Designing an antibody against a DUF2007 domain-containing protein

The target is a DUF2007 domain-containing protein from a Flavobacteriales bacterium: MERNWDKIFVSENPNLVDLFIQLLEEKNIKSVAINKKDSSYTIFGNIELYVKNTDMEKSKEIIDIYHEQNS

The starting antibody Fv, with its heavy chain (HC) and light chain (LC) each numbered sequentially, is: VH: EVHLVESGGALVKPGGSLKLSCAASGFPKYFSEMSWVRQTPDKRLEWVATILYFASSAYYPDSVKGQFTISRDNAKNTLYLQMSSLKSEDTAMYYCSIRYYSDSTYWGQGTSVTVSS VL: DVLMTQTPLSLPVSLGDQASISCKSSQSVVDFFGNTLLEWYLQKPGQSPKLLVYKASNLASGVPDRFSGSGSGTDFTLKISRVEAEDLGTYYCFQHLDDSSAFGGGTKLEIK

Folding the sequences together gives this model.
């Protein structure tokens, strides 16, 4: 399944992933979240957030602004 | 610019323990993965641990699983490697590295660990 | 763990020669979206490794275009079209798919 998507963010915190999905959506950037579980009895796995390669630079800017504001 | 400075390397006896630190400084916009990589005297590079910035998940190769523990303090931008039950094969230069998205990595200069009886 | 096999171990060249280095993985290093998570590093004597190529074929910032990476799945190649003195050192391939990472054994590029 070749869709030219690249990983921009990984977290076990679904609220933080949802926040970035919303921030990207505000800038008309489509994203895909994939929850990677590592055990059948684990409540959380890592959630990987992807955007299209053509949106990578704009998406990095959005994430970097978040880090500057929350550092 | 991002600067990584490793510290804590020492000469230790077999069975000993050691804690390495990596201080990140500068004004990075973002980083997601921090790792420890060691270089043994024969110049082989070995990945030994990775920890994610926004998650508590840590990953290790089989060779150090149960022996090494990676951790981080996000408020101090500091990465740690707790090593226990050290053996002569753990003798190496230990590098700290950060992956910034898919296209950039940053490396420190390394800190030397020697395990010798 | 994924085994990375790099050949040759030593590659003597004259300046201006073409050089080619092979890396093979014991498993595919392609993620769900088709990204090939294979990198090439150069380590010069006394220095830390420096990223040359990411995702098998993309040059990192500042890397001259005489370097090229190719391959997919499990077989990868790094080529240098015309070796310069600054290219000498040890080259490593590196895979970082999912929760696993591994380096190849290294290839020392040196003058005949």
């Amino acid at each position: 399944m070749e869709r030219n998507w690249d990983k921009i963010f990984v977290s076990e915190n679904p609220n933080l992933v949802d926040l970035f999905i919303q921030l990207l959506e505000e800038k008309n950037i489509k994203s895909v979240a994939i929850n990677k579980k590592d055990s059948s009895y684990t409540i959380f796995g890592n959630i990987e957030l992807y955007v299209k390669n053509t949106d990578m630079e704009k998406s990095k800017e959005i994430i970097d602004i978040y880090h500057e504001q929350n550092s | 610019e991002v600067h990584l400075v490793e510290s804590g390397g020492a000469l230790v006896k077999p069975g000993g323990s050691l804690k390495l630190s990596c201080a990140a400084s500068g004004f990075p916009k973002y980083f997601s993965e921090m790792s420890w990589v060691r270089q043994t005297p024969d110049k082989r590079l070995e990945w030994v641990a990775t920890i994610l910035y926004f998650a508590s998940s840590a990953y290790y190769p089989d060779s150090v699983k149960g022996q090494f523990t990676i951790s981080r303090d996000n408020a101090k931008n500091t990465l740690y490697l707790q090593m226990s039950s050290l053996k002569s094969e753990d003798t190496a230069m230990y590098y700290c590295s950060i992956r910034y998205y898919s296209d950039s990595t940053y490396w420190g200069q390394g800190t030397s660990v020697t395990v010798s009886s | 763990d994924v085994l990375m096999t790099q050949t040759p171990l030593s590659l003597p060249v004259s300046l201006g020669d073409q050089a080619s280095i092979s890396c093979k993985s014991s498993q595919s290093v392609v993620d769900f979206f088709g990204n090939t998570l294979l990198e090439w590093y150069l380590q010069k004597p006394g220095q830390s490794p420096k990223l040359l190529v990411y995702k098998a074929s993309n040059l990192a910032s500042g890397v001259p275009d005489r370097f090229s990476g190719s391959g997919s799945g499990t077989d990868f190649t790094l080529k240098i079209s015309r070796v310069e003195a600054e290219d000498l050192g040890t080259y490593y391939c590196f895979q970082h798919l999912d929760d696993s990472s591994a380096f190849g054994g290294g290839t020392k590029l040196e003058i005949k």

Every structure and outcome here is a model's prediction, not a laboratory measurement.

1. How would you describe the impact of LC G34R and N35D on binding? Strongly negative, the prediction says. LC Gly34 has no steady target contact, while LC Asn35 hydrogen-bonds to the backbone of target Trp5. The variant cannot be placed reliably, but aspartate lacks asparagine's hydrogen-bond donor, and arginine may crowd the loop. The starting design stays.

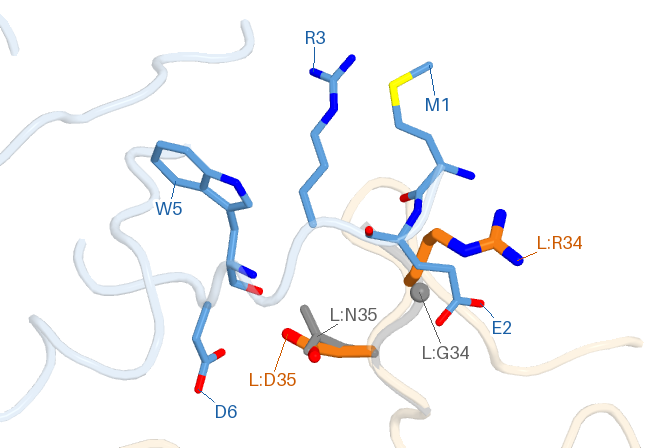
LC N35D and G34R overlaid on the earlier pose near target Arg3, Trp5 and Asp6, with old side chains gray, new ones orange and target residues blue. These views use one predicted model apiece and draw its polar contacts as dashes; the description keeps to bonds found in a majority of the models.

2. Would HC F54M and Y101L tighten or loosen the grip on the target? Loosen it greatly, as modelled. HC Phe54 rests against target Phe9, Ser11, Leu16 and His67. HC Tyr101 lies against target Ile8 and Lys60 and hydrogen-bonds to Asp64. No dependable pose emerges, perhaps because two broad rings give way to less extensive side chains. Neither change is kept.

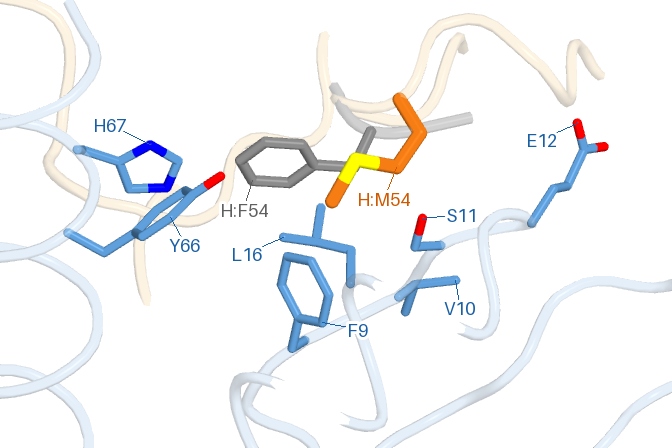
HC F54M overlaid on the earlier pose near target Phe9, Leu16 and His67.

3. Would you estimate that HC Y100G and LC N35M improve, impair or maintain binding? They are predicted to impair it. HC Tyr100 reaches target Asp64, and LC Asn35 bonds to the target backbone. The new pose is uncertain, but glycine removes a whole ring and may loosen HC CDR3, while methionine cannot replace the amide's bond. Both are dropped.

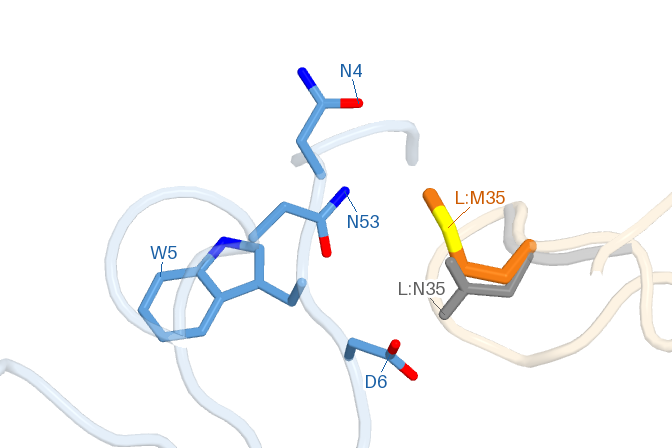
LC N35M overlaid on the earlier pose near target Asn4, Trp5 and Asp6.

4. Do HC Y59F and Y101T reduce binding to the target? Yes, the predicted reduction is large. Phenylalanine lacks the hydroxyl that links HC Tyr59 to target Asn46, and threonine is probably too short to span target Ile8 and Asp64 as HC Tyr101 does. With no trustworthy pose, the two effects cannot be separated. The starting design remains.

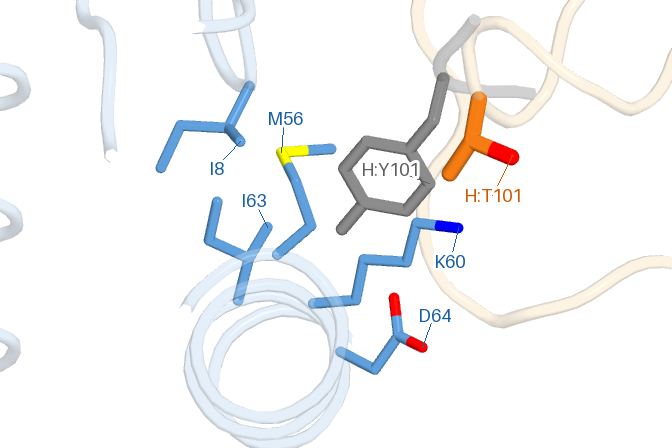
HC Y101T overlaid on the earlier pose near target Ile8, Lys60 and Asp64.

5. What impact would you expect from HC L52Y and LC F32Y? A positive one, by prediction. HC Leu52 touches target Val10 and Asn46, whereas tyrosine keeps only Val10. LC Tyr32 loses phenylalanine's contact with target Ile34, HC Ser57 loses its bond to target Asn46, and LC Asp99 nears the like-charged target Glu48. These contacts do not explain the gain, but this becomes the best design so far.

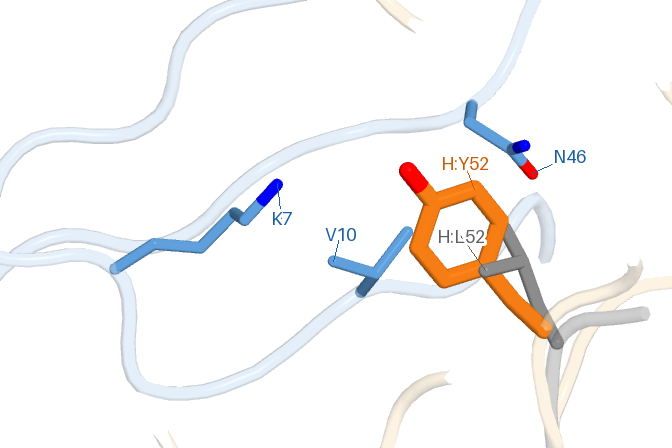
HC L52Y beside target Lys7, Val10 and Asn46.

6. Would HC Y52L and F54D tighten or loosen the hold? Loosen it sharply, according to the model. No credible pose is found. Leucine at HC 52, beside target Val10, was tolerated in the starting design, so suspicion falls on HC Asp54. It offers a small, charged group where a ring covered the nonpolar target Phe9 and Leu16. Neither change carries forward.

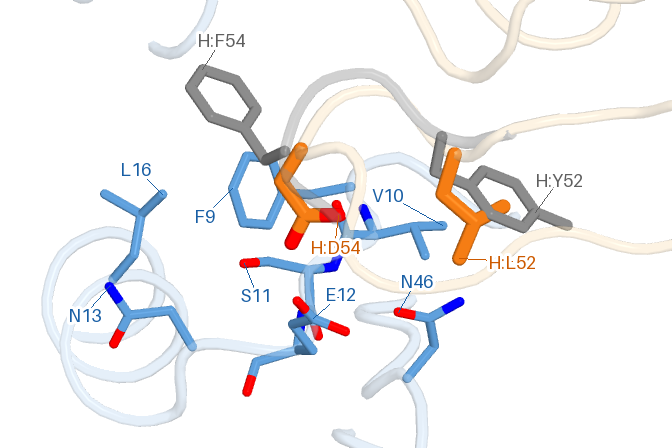
HC F54D and Y52L overlaid on the earlier pose near target Phe9, Val10 and Leu16.

7. Are HC Y30H and S102L likely to improve, impair or maintain binding? They are expected to impair it severely. HC Tyr30 nestles against target Phe9, Ile63 and His67, and HC Ser102 starts out bonded to target Asp6. The variant's placement is unresolved. The smaller, more polar histidine may cover that patch poorly, though leucine's shape could also matter. Both are discarded.

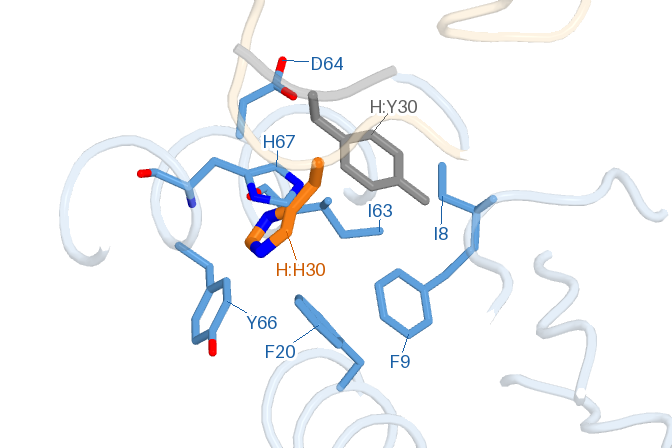
HC Y30H overlaid on the earlier pose near target Phe9, Ile63 and His67.

8. Do HC S57P and LC D98Y weaken binding? Yes, they weaken it in the prediction. Proline trades HC Ser57's hydrogen bond to target Glu12 for packing against Val10, Glu12 and Asn46. LC Tyr98 leans on target Lys36 and Glu48 but gives up aspartate's salt bridge to Lys36. The pose shifts, and HC Ser56 also loses its bonds to target Glu12. The added packing apparently cannot repay the lost polar pairings, and neither change stays.

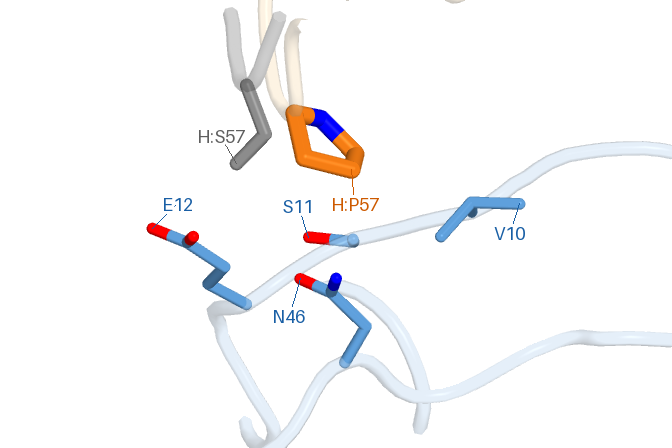
HC S57P near target Val10, Glu12 and Asn46, with the old binder overlaid on the new pose.

9. How would you describe the effect of HC Y53M and F54Y? Positive, as computed. HC Met53 reaches target His67, which Tyr53 did not steadily touch. HC Tyr54 keeps the ring against target Phe9, Ser11 and Leu16, hydrogen-bonds to His67, and gains a backbone-to-backbone bond with Glu12. A hydroxyl plausibly suits this nonpolar patch with its polar rim, though methionine may contribute too. Both changes join the best design so far.

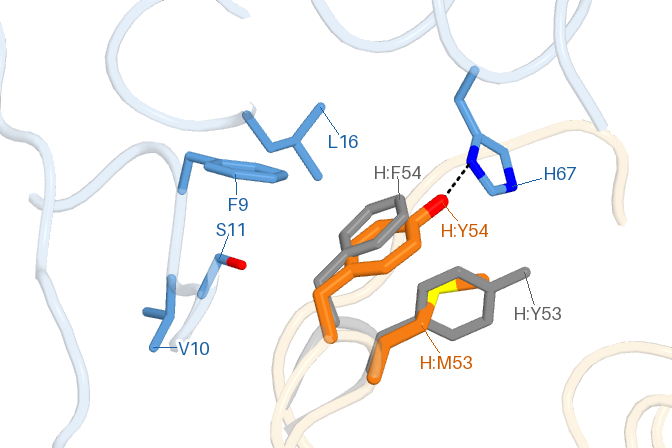
HC F54Y and Y53M beside target Phe9, Ser11, Leu16 and His67.

10. Would LC Y32H and N35Q tighten or loosen the grip? Loosen it, the model predicts. At LC 32, a contact with target Met1 gives way to one with Ile34. The longer LC Gln35 keeps the backbone bond to target Trp5, adds one to Asn4 and touches Arg3. However, the pose shifts, and HC Tyr30 loses contact with target Val10 and His67. Local gains may come at the heavy chain's expense, and both changes are left behind.

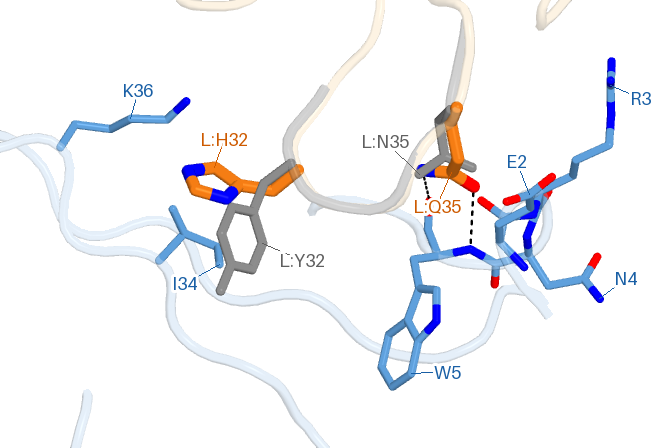
LC N35Q and Y32H near target Arg3, Asn4, Trp5 and Ile34, with the old binder overlaid on the new pose.

11. Would you estimate that HC S32E and S102I improve, impair or maintain binding? Predicted binding improves. HC Ser32 has no steady partner, but glutamate is long enough to form a salt bridge with target Lys7 and lie against Val10. HC Ile102, like the serine by this stage, only grazes the target. HC Lys29 gains contacts with target His67 and Ser71, while HC Met53 leaves His67. The charge pair is a plausible but untested explanation, and both changes are kept.

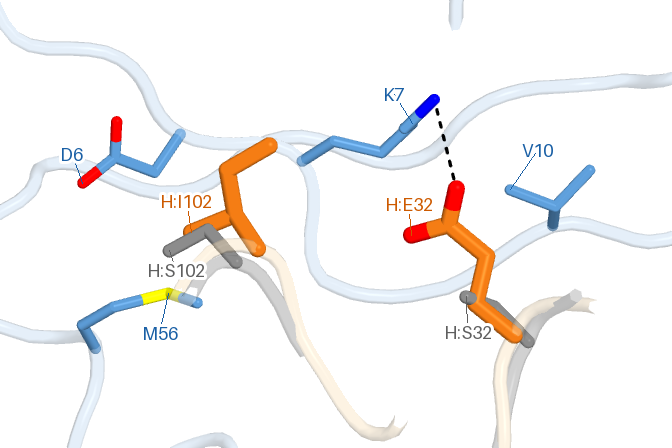
HC S32E and S102I beside target Asp6, Lys7, Val10 and Met56.

12. Do HC Y54D and Y101W reduce binding to the target? Yes, and the modelled loss is large. HC Asp54 still touches target Phe9 and Leu16 and bonds to His67, but it probably pays for burying a charge there. HC Trp101 rests on target Ile8, Lys60 and Ile63, yet loses tyrosine's hydrogen bonds to Asp64 and the Lys60 backbone. Either change could be responsible, and both tyrosines stay.

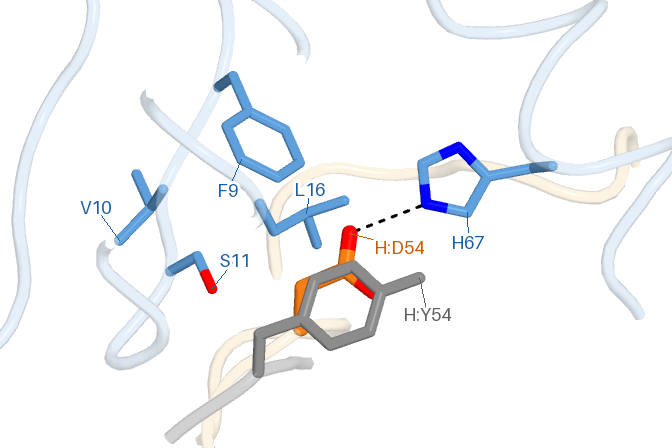
HC Y54D beside target Phe9, Leu16 and His67.

13. What would the impact of HC Y52Q and LC Y32F be? Negligible, by prediction. HC Gln52 exchanges packing on target Val10 for a hydrogen bond to Asn46, which HC Tyr59 also bonds to again. LC 32 now touches target Ile34 with or without its hydroxyl. The exchange appears roughly even, so the best design so far is unchanged.

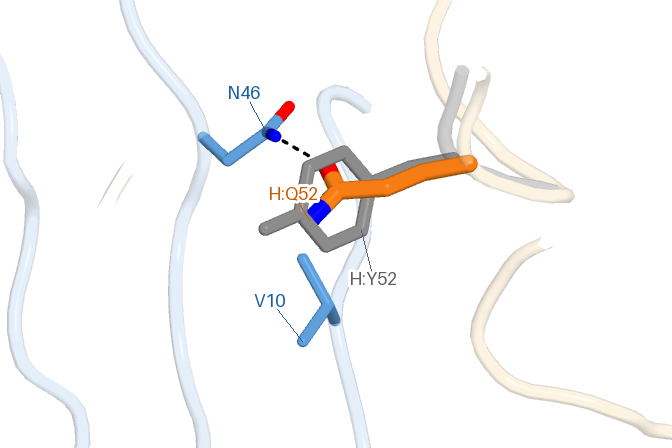
HC Y52Q beside target Val10 and Asn46.

14. Would HC E33S with LC T36N, H96N and L97V tighten or loosen the hold? Tighten it, as modelled. None of these positions steadily touches the target, before or after. HC Ile102, however, now settles against target Asp6, Lys7 and Met56. The changes may act indirectly by reshaping support for HC CDR3, and no single one can be credited. All enter the best design so far.

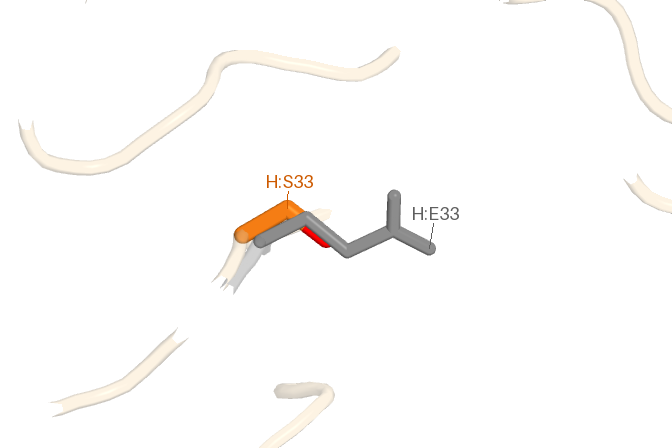
HC E33S, with no target residue close enough to be drawn.

15. Should HC Y52R and Y54F improve, impair or maintain binding? They are predicted to impair it greatly. HC Arg52 touches target Val10 and Asn46 but forms no salt bridge, and its charge may sit badly near target Lys7, which HC Ile102 stops touching. HC Phe54 keeps the ring's packing but loses the hydrogen bond to target His67. Since earlier designs tolerated phenylalanine, arginine may account for much of the loss. Neither is adopted.

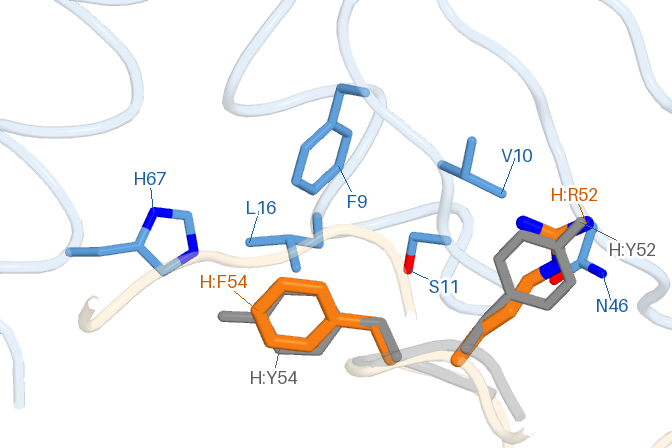
HC Y54F and Y52R beside target Phe9, Val10, Asn46 and His67.

16. Do HC S57A and Y100F reduce binding? No, predicted binding holds. Removing these hydroxyls removes hydrogen bonds to target Glu12 and Asp64, and neither new residue keeps a steady contact. The bonds may be expendable because HC Ser56 and Tyr101 engage the same target residues. With no clear gain, the changes are not kept.

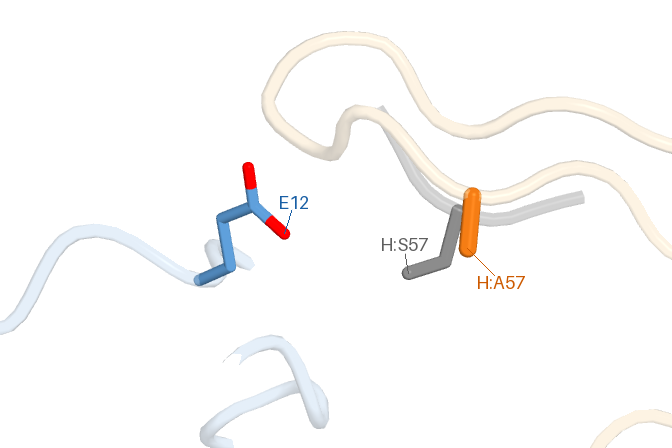
HC S57A beside target Glu12.

The best design overall comes from trial 14 and is predicted to bind far better than the start. It carries HC S32E, E33S, L52Y, Y53M, F54Y and S102I, with LC F32Y, T36N, H96N and L97V: VH: EVHLVESGGALVKPGGSLKLSCAASGFPKYFESMSWVRQTPDKRLEWVATIYMYASSAYYPDSVKGQFTISRDNAKNTLYLQMSSLKSEDTAMYYCSIRYYIDSTYWGQGTSVTVSS VL: DVLMTQTPLSLPVSLGDQASISCKSSQSVVDYFGNNLLEWYLQKPGQSPKLLVYKASNLASGVPDRFSGSGSGTDFTLKISRVEAEDLGTYYCFQNVDDSSAFGGGTKLEIK

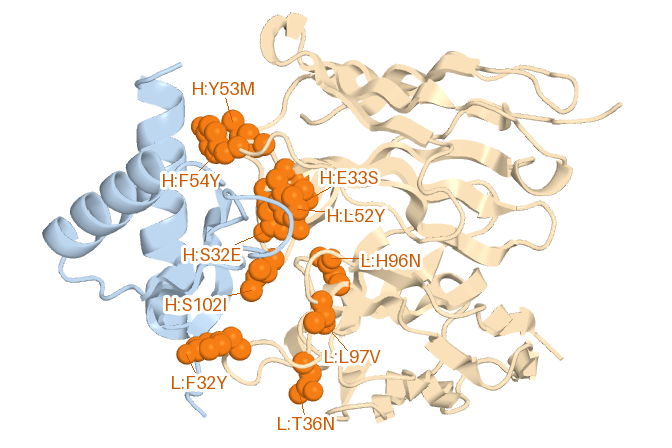
The whole final complex, with the target pale blue, the binder pale orange and the side chains that differ from the start as orange spheres.

What does this target want from a binder? The predictions favor aromatic rings over the surface where its first strand meets its helices. HC Tyr30 covers target Phe9, Ile63 and His67, HC Tyr54 covers Phe9 and Leu16 while bonding to His67, and HC Tyr101 spans Ile8 to Asp64. On the light chain, Phe33, never varied, covers target Trp5, Val32, Ile34 and Tyr50, and the short amide of Asn35 bonds to the Trp5 backbone.

Around these, the favored design pairs opposite charges: HC Glu32 with target Lys7, HC Asp103 with Lys60, LC Lys55 with Asp6, and LC Asp98 with Lys36. Nonpolar HC Ile102 fits beside target Met56. There seems to be room for glutamine at HC 52, phenylalanine at LC 32, and loss of the hydroxyls at HC 57 and 100.

The predictions disfavor a charged or nonaromatic residue at HC 54, arginine at HC 52, proline at HC 57, glycine at HC 100, and the replacements tried for HC Tyr30, HC Tyr101, LC Asn35 and LC Asp98. Because every change came with at least one other, each preference remains an inference.